Student: The target is the PDZ domain of the probable periplasmic serine endoprotease DegP-like, from Chlamydia pneumoniae.

Its sequence: EDGMSALQRVGIRVQNLTPETAKKLGIAPETKGILIISVEPGSVAASSGIAPGQLILAVNRQKVSSIEDLNRTLKDSNNENILLMVSQG

The starting nanobody, numbered sequentially along its chain: QLQLVESGGGLVQAGGSLRLSCTASGRSIGMGWFRQGPGKEREFVARIAWVYGGTYYADSVKGRFTISRDNAKNTLYLQMNSLKSEDTAVYYCAATDTLRQDDPNSYSSWGKGTRVTVSS

Co-folded model of the target and the binder:
Amino acid sequence: EDGMSALQRVGIRVQNLTPETAKKLGIAPETKGILIISVEPGSVAASSGIAPGQLILAVNRQKVSSIEDLNRTLKDSNNENILLMVSQG
Amino acid sequence: QLQLVESGGGLVQAGGSLRLSCTASGRSIGMGWFRQGPGKEREFVARIAWVYGGTYYADSVKGRFTISRDNAKNTLYLQMNSLKSEDTAVYYCAATDTLRQDDPNSYSSWGKGTRVTVSS
Repeated sequence: EDGMSALQRVGIRVQNLTPETAKKLGIAPETKGILIISVEPGSVAASSGIAPGQLILAVNRQKVSSIEDLNRTLKDSNNENILLMVSQG
Repeated sequence: QLQLVESGGGLVQAGGSLRLSCTASGRSIGMGWFRQGPGKEREFVARIAWVYGGTYYADSVKGRFTISRDNAKNTLYLQMNSLKSEDTAVYYCAATDTLRQDDPNSYSSWGKGTRVTVSS
């Protein structure tokens, strides 16, 4: 199961942060990260306070800068609980 | 869809100021203001990315209008200074889950609008 599917199970849709998108959001253009574009109402993620526009900075205490990093990190886990570190802005 | 309620519109003399507010029932990636003058299409005014605060303004309002938000109150503001008769319009608050900033078709939630009339 890839990382996007794992995040979708908890109600999160994401995309890689691009320099163009970072600029539009008010983030330094060289910033790497995974942008949360939507959170399903009623989901585990919504109940945990995760909101669109936040960046995922780490998964299971491993830094991630792309969806590829996310996939690699989650491939090494047993697909138990997913611990996300998200930016607050 | 978010419920959006605007307030703060009214009659003001040219050169004057108004502050519009929009209370939202939740959060989205970005929120903004559009306006529609008599006989005109709805046009973009300003947008703010909610979490990090990136702003974008239409050229016609740059330097006169300021968009801001209060995360704790889920409230969006538009401070309008140096108002001109051309600013007369119904102003709409809108929210988007996309990254397309000035296209009204990319905004999925809309308020009912608040009327601003600028007299000479």

Tutor: Every structure and every effect on binding discussed here is computed, not measured.

Student: What happens when the binder's tyrosine 52 goes to phenylalanine?

Tutor: That is a predicted loss. Tyr52 lies against the target's Ile27, Leu55 and Gly89 and hydrogen-bonds to Ser87. Phenylalanine keeps the ring but lacks the hydroxyl, and this candidate has no reliable modelled pose, which suggests the hydrogen bond helps position the binder. The starting design remains the parent, the best so far and the basis for the next swap.

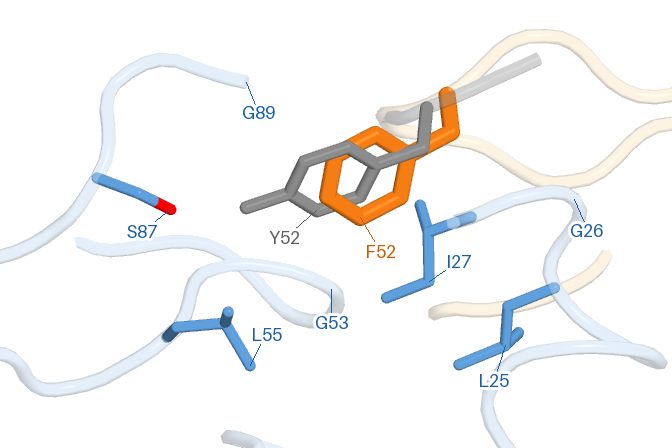
Tyrosine 52 to phenylalanine, with the old side chain gray, the new one orange, and target residues including Ile27, Leu55 and Ser87 blue. These views use one predicted model apiece and draw its polar contacts as dashes; the discussion ignores those that don't recur across predictions.

Student: And arginine 47 to leucine in the binder?

Tutor: Predicted affinity is lower. Arg47 donates a hydrogen bond to the backbone of the target's Lys24. Leucine's shorter, nonpolar side chain cannot do that, a plausible reason why the binder's placement becomes uncertain. Arginine stays.

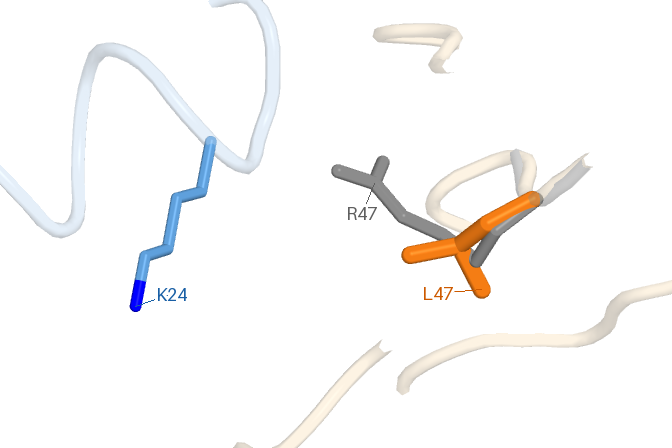
Arginine 47 to leucine, overlaid on the parent's pose beside the target's Lys24.

Student: What about the binder's isoleucine 29 to threonine?

Tutor: It makes a poorer predicted binder. Ile29 rests on the target's Leu25, Leu35 and Gly53, a largely hydrophobic patch. Threonine branches similarly but is smaller and carries a hydroxyl, which probably suits those leucines less well. No dependable pose emerges, and the swap is dropped.

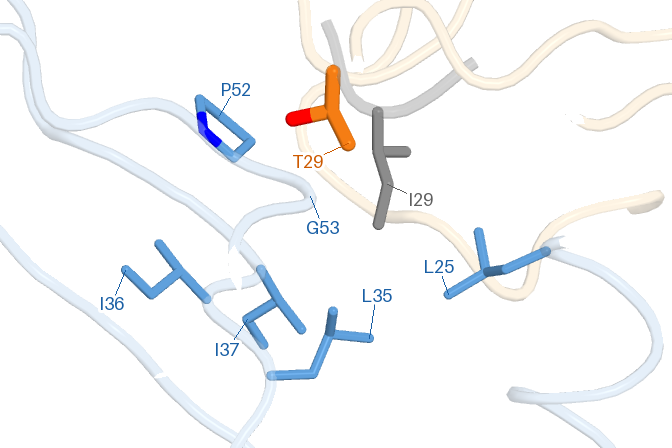
Isoleucine 29 to threonine, near the target's Leu25, Leu35 and Gly53.

Student: And isoleucine 29 to leucine?

Tutor: A large predicted gain, and this candidate becomes the parent. Leu29 still meets the target's Leu25 and Leu35 but leaves Gly53, while the binder's Tyr52 loses contact with the target's Leu55. Those contacts don't explain the gain. Leucine is similarly hydrophobic but branches farther from the backbone, so it may settle more comfortably here.

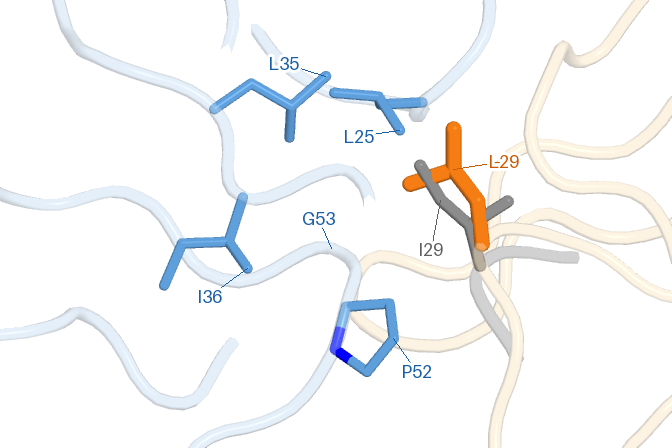
Isoleucine 29 to leucine, with the target's Leu25, Leu35 and Pro52.

Student: How does the binder's tyrosine 52 to histidine fare?

Tutor: Predicted affinity is much lower, so tyrosine stays. In this parent, Tyr52 touches the target's Ile27 and Gly89 and bonds to Ser87. Histidine can form hydrogen bonds too, but its smaller, more polar ring may not span those partners. The pose is too uncertain to tell.

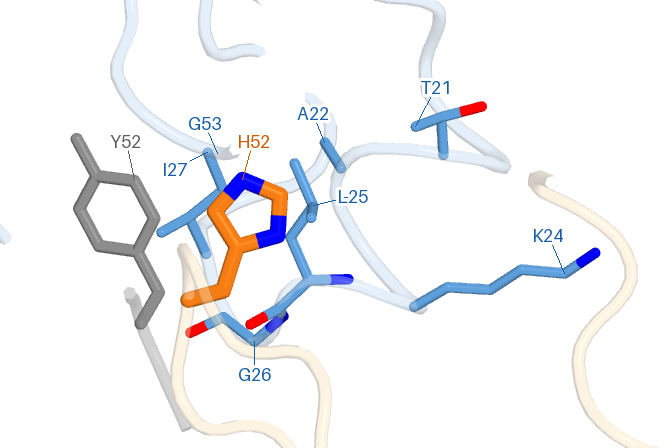
Tyrosine 52 to histidine, superimposed on the parent's pose near the target's Leu25, Gly26 and Ile27.

Student: What does leucine 29 to lysine do to the binder?

Tutor: It brings a large predicted loss and is set aside. Leu29 nestles against the target's Leu25 and Leu35, whereas the lysine candidate cannot be placed with confidence. Burying a charge among leucines is generally costly, and that is the likely trouble.

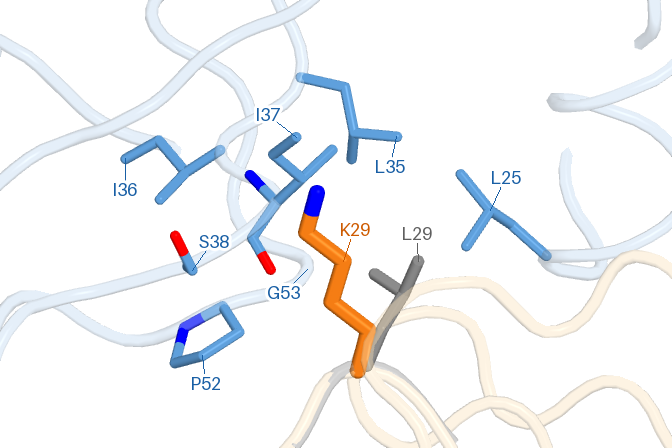
Leucine 29 to lysine, overlaid on the parent's pose by the target's Leu25, Leu35 and Pro52.

Student: What about the binder's glycine 30 to alanine?

Tutor: This is a better predicted binder and the new parent. Neither residue makes lasting contact with the target. Elsewhere, though, the binder's Leu29 now reaches the target's Pro52, and the binder's Tyr52 reaches the target's Gly26. Alanine restricts the backbone more than glycine does, so it may help indirectly by steadying its loop.

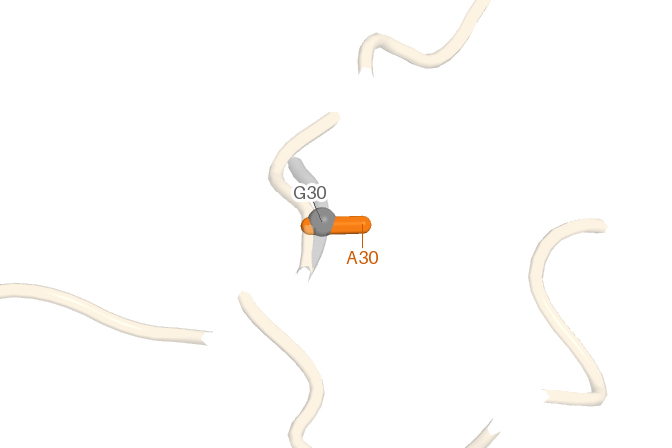
Glycine 30 to alanine, with no target residue near enough to be drawn.

Student: And the binder's glycine 54 to threonine?

Tutor: The predicted loss is large, and glycine is kept. Gly54 forms a backbone-to-backbone hydrogen bond with the target's Leu25, which requires the two chains to come close. With threonine there is no trustworthy pose, perhaps because its branched side chain obstructs that approach.

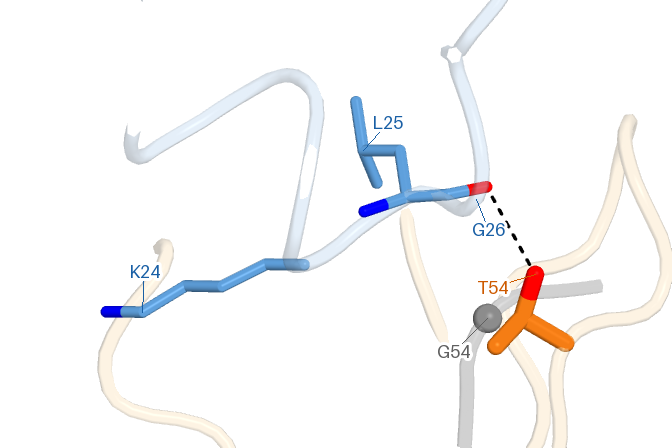
Glycine 54 to threonine, beside the target's Lys24, Leu25 and Gly26.

Student: How about leucine 99 to tryptophan in the binder?

Tutor: That candidate is a far poorer predicted binder. Leu99 sits on the target's helical residues Thr21 and Leu25. Tryptophan keeps those contacts, extends to the target's Leu35 and Ile37, and hydrogen-bonds to Gln15, so the contacts don't account for the result. Its bulk might introduce strain. Touching more of the target is no guarantee of a better fit, and leucine stays.

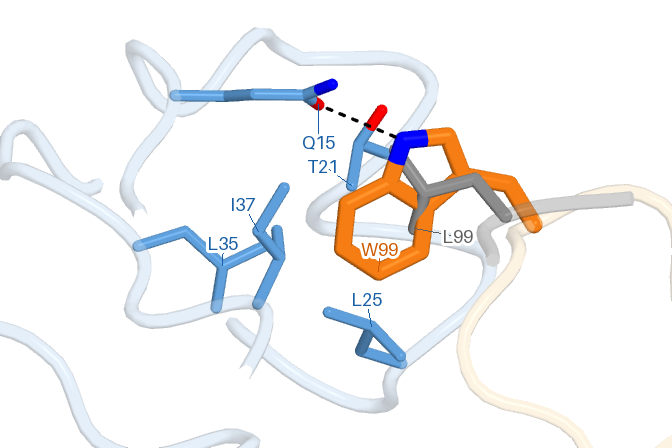
Leucine 99 to tryptophan, among the target's Gln15, Thr21, Leu25, Leu35 and Ile37.

Student: What comes of the binder's tyrosine 52 to threonine?

Tutor: Predicted affinity is far lower, leaving the parent unchanged. The tyrosine lies along the target's loop residues Gly26, Ile27 and Gly89 while bonding to Ser87. Threonine has a hydroxyl too, but probably holds it too near the backbone to substitute, and the complex has no well-defined arrangement.

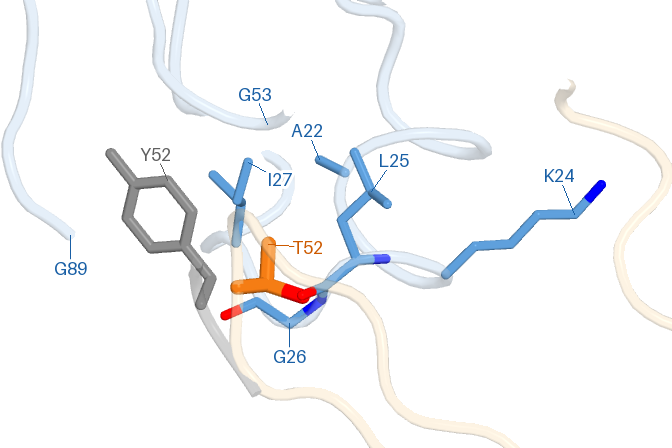
Tyrosine 52 to threonine, laid onto the parent's pose near the target's Gly26, Ile27 and Gly89.

Student: And the binder's leucine 29 to tyrosine?

Tutor: A large predicted loss, so leucine remains. Leu29 contacts the target's Leu25 and Pro52 in this parent. The tyrosine candidate has no convincing pose, and a long, rigid ring with a polar tip may be more than this hydrophobic patch accommodates.

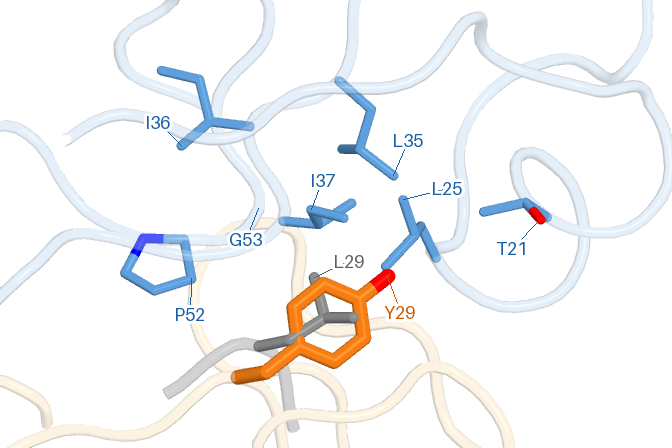
Leucine 29 to tyrosine, with the target's Leu25, Leu35 and Pro52.

Student: What about the binder's glycine 54 to serine?

Tutor: It is a much poorer predicted binder and is not kept. The parent's backbone bond to the target's Leu25 gives way to an uncertain placement. Serine is unbranched, so threonine's branching cannot be the whole story at this position. A hydroxyl may itself be awkward here.

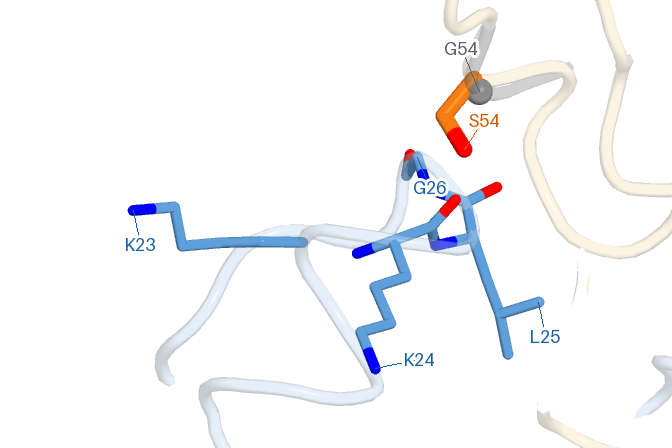
Glycine 54 to serine, superimposed on the parent's pose beside the target's Lys24, Leu25 and Gly26.

Student: And glycine 54 to aspartate?

Tutor: Again predicted affinity is much lower, and glycine stays. No reliable pose shows the bond to the target's Leu25 surviving. Although the target has lysines nearby, a carboxylate pressed toward its backbone and leucine would probably lose water without finding a good partner.

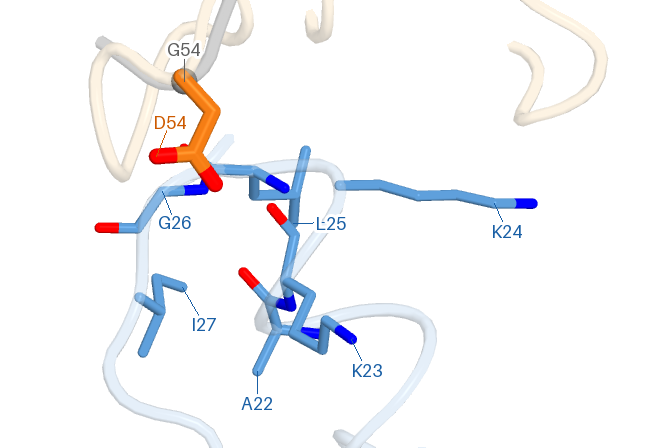
Glycine 54 to aspartate, overlaid on the parent's pose by the target's Lys23, Lys24 and Leu25.

Student: How does the binder's glutamine 101 to isoleucine fare?

Tutor: It gives a predicted gain and is carried forward. Gln101 only grazes the target's Lys24 and Leu25, while isoleucine rests against Lys24, plausibly on the nonpolar stretch of its side chain. The backbone of the binder's Leu99 also gains a hydrogen bond to that lysine. These changes seem to outweigh the contacts that the binder's Leu29 and Asp97 lose, with the target's Leu25 and Ser38 respectively.

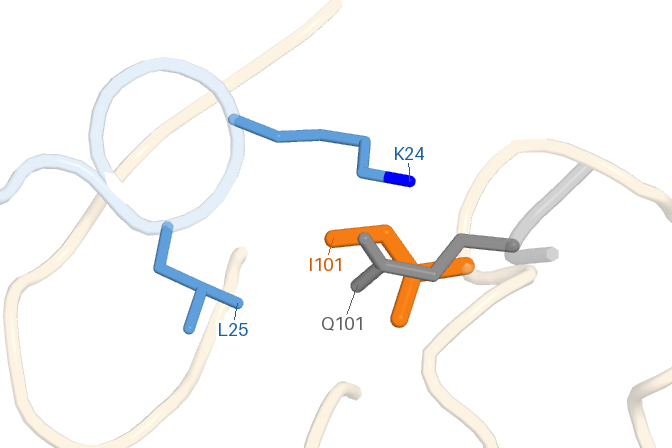
Glutamine 101 to isoleucine, next to the target's Lys24 and Leu25.

Student: What about the binder's glycine 54 to alanine?

Tutor: Predicted affinity is about the same, so the parent keeps glycine. Alanine preserves the backbone bond to the target's Leu25 and also leans against that residue. Apparently there is room for a small nonpolar group, and threonine, serine and aspartate may suffer from extra size, polarity or both, though those swaps belong to an earlier parent.

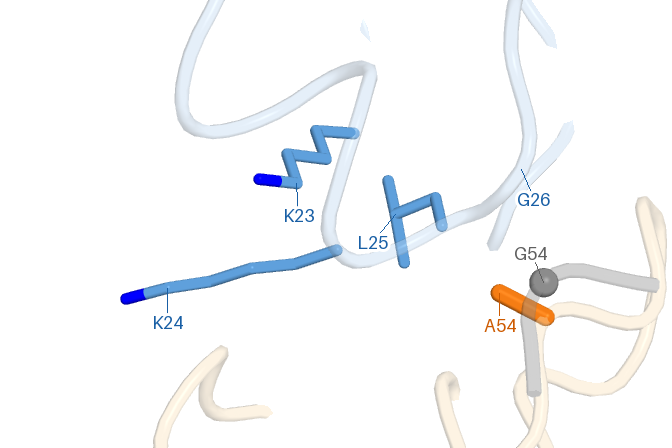
Glycine 54 to alanine, beside the target's Lys24, Leu25 and Gly26.

Student: And the binder's isoleucine 101 to leucine?

Tutor: Predicted affinity is higher, making this the parent. Leucine only brushes the target's Lys24 and Leu25, where isoleucine sits firmly on Lys24, so its own contacts don't explain the gain. The benefit may be indirect: the binder's Asp97 regains the target's Ser38, and the binder's Leu99 picks up contact with the target's Leu25.

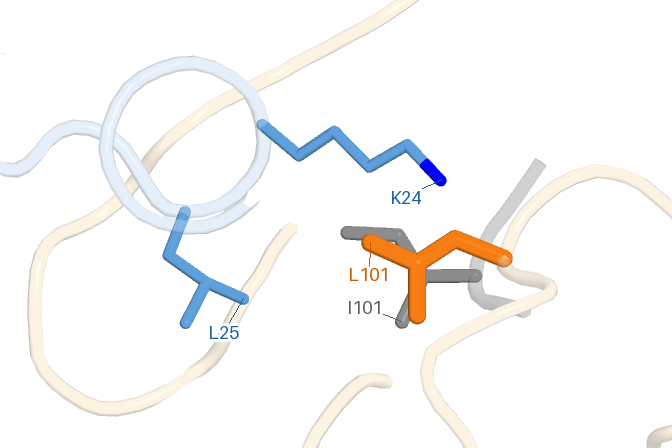
Isoleucine 101 to leucine, near the target's Lys24 and Leu25.

Student: What does the binder's tyrosine 52 to threonine do in this parent?

Tutor: It causes a large predicted loss and is dropped. Tyr52 covers the target's Gly26, Ile27, Leu55 and Gly89 and bonds to Ser87. Threonine keeps only Ile27 and bonds instead to the backbone of the target's Leu25, while the binder's Gly54 loses its own bond to that residue. The binder's Leu101 now settles on the target's Lys24, apparently too little compensation.

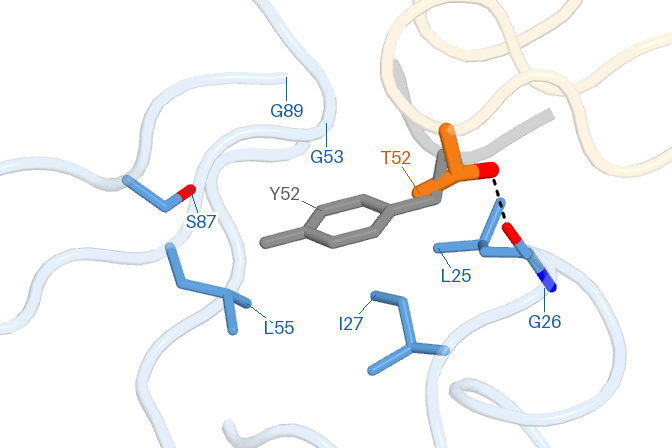
Tyrosine 52 to threonine, with the target's Leu25, Ile27, Leu55 and Ser87.

Student: Which candidate ranks highest overall?

Tutor: The one that differs from the start by isoleucine 29 to leucine, glycine 30 to alanine and glutamine 101 to leucine. It is a far better predicted binder than the starting design, with a confidently modelled interface.

Its sequence: QLQLVESGGGLVQAGGSLRLSCTASGRSLAMGWFRQGPGKEREFVARIAWVYGGTYYADSVKGRFTISRDNAKNTLYLQMNSLKSEDTAVYYCAATDTLRLDDPNSYSSWGKGTRVTVSS

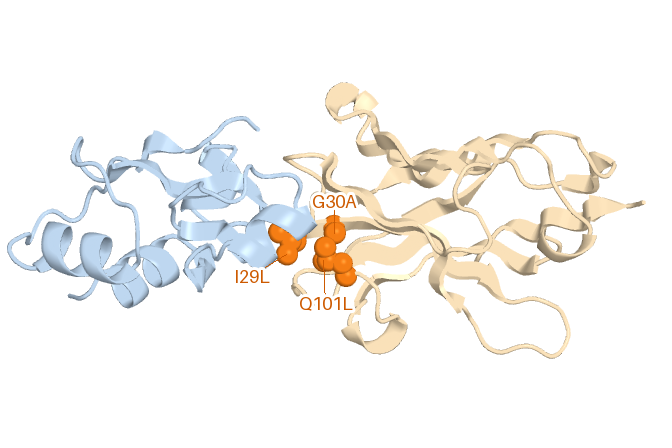
The whole final complex, with the target pale blue, the binder pale orange and the side chains that differ from the start as orange spheres.

Student: So what does this target want from a binder?

Tutor: The predictions favor moderately sized hydrophobic side chains on its nonpolar surface, supported by well-placed hydrogen bonds. The binder's Leu99 covers the target's Thr21, Leu25, Leu35 and Ile37, and its backbone bonds to Lys24. The binder's Leu29, Ala49, Val51 and Asp97 meet the target's Pro52, Leu25, Gly53 and Ser38, respectively.

On the binder, they also favor tyrosine at 52, with both its ring and its bond to the target's Ser87, and arginine at 47 to reach the backbone of the target's Lys24. Glycine or alanine at 54 preserves the backbone bond to the target's Leu25. Alanine at 30 and leucine at 101 appear to help indirectly.

They disfavor polar, charged or bulky replacements at binder position 29, leucine at 47, smaller substitutes for tyrosine at 52, polar or charged side chains at 54, and tryptophan at 99, even though it touches more of the target.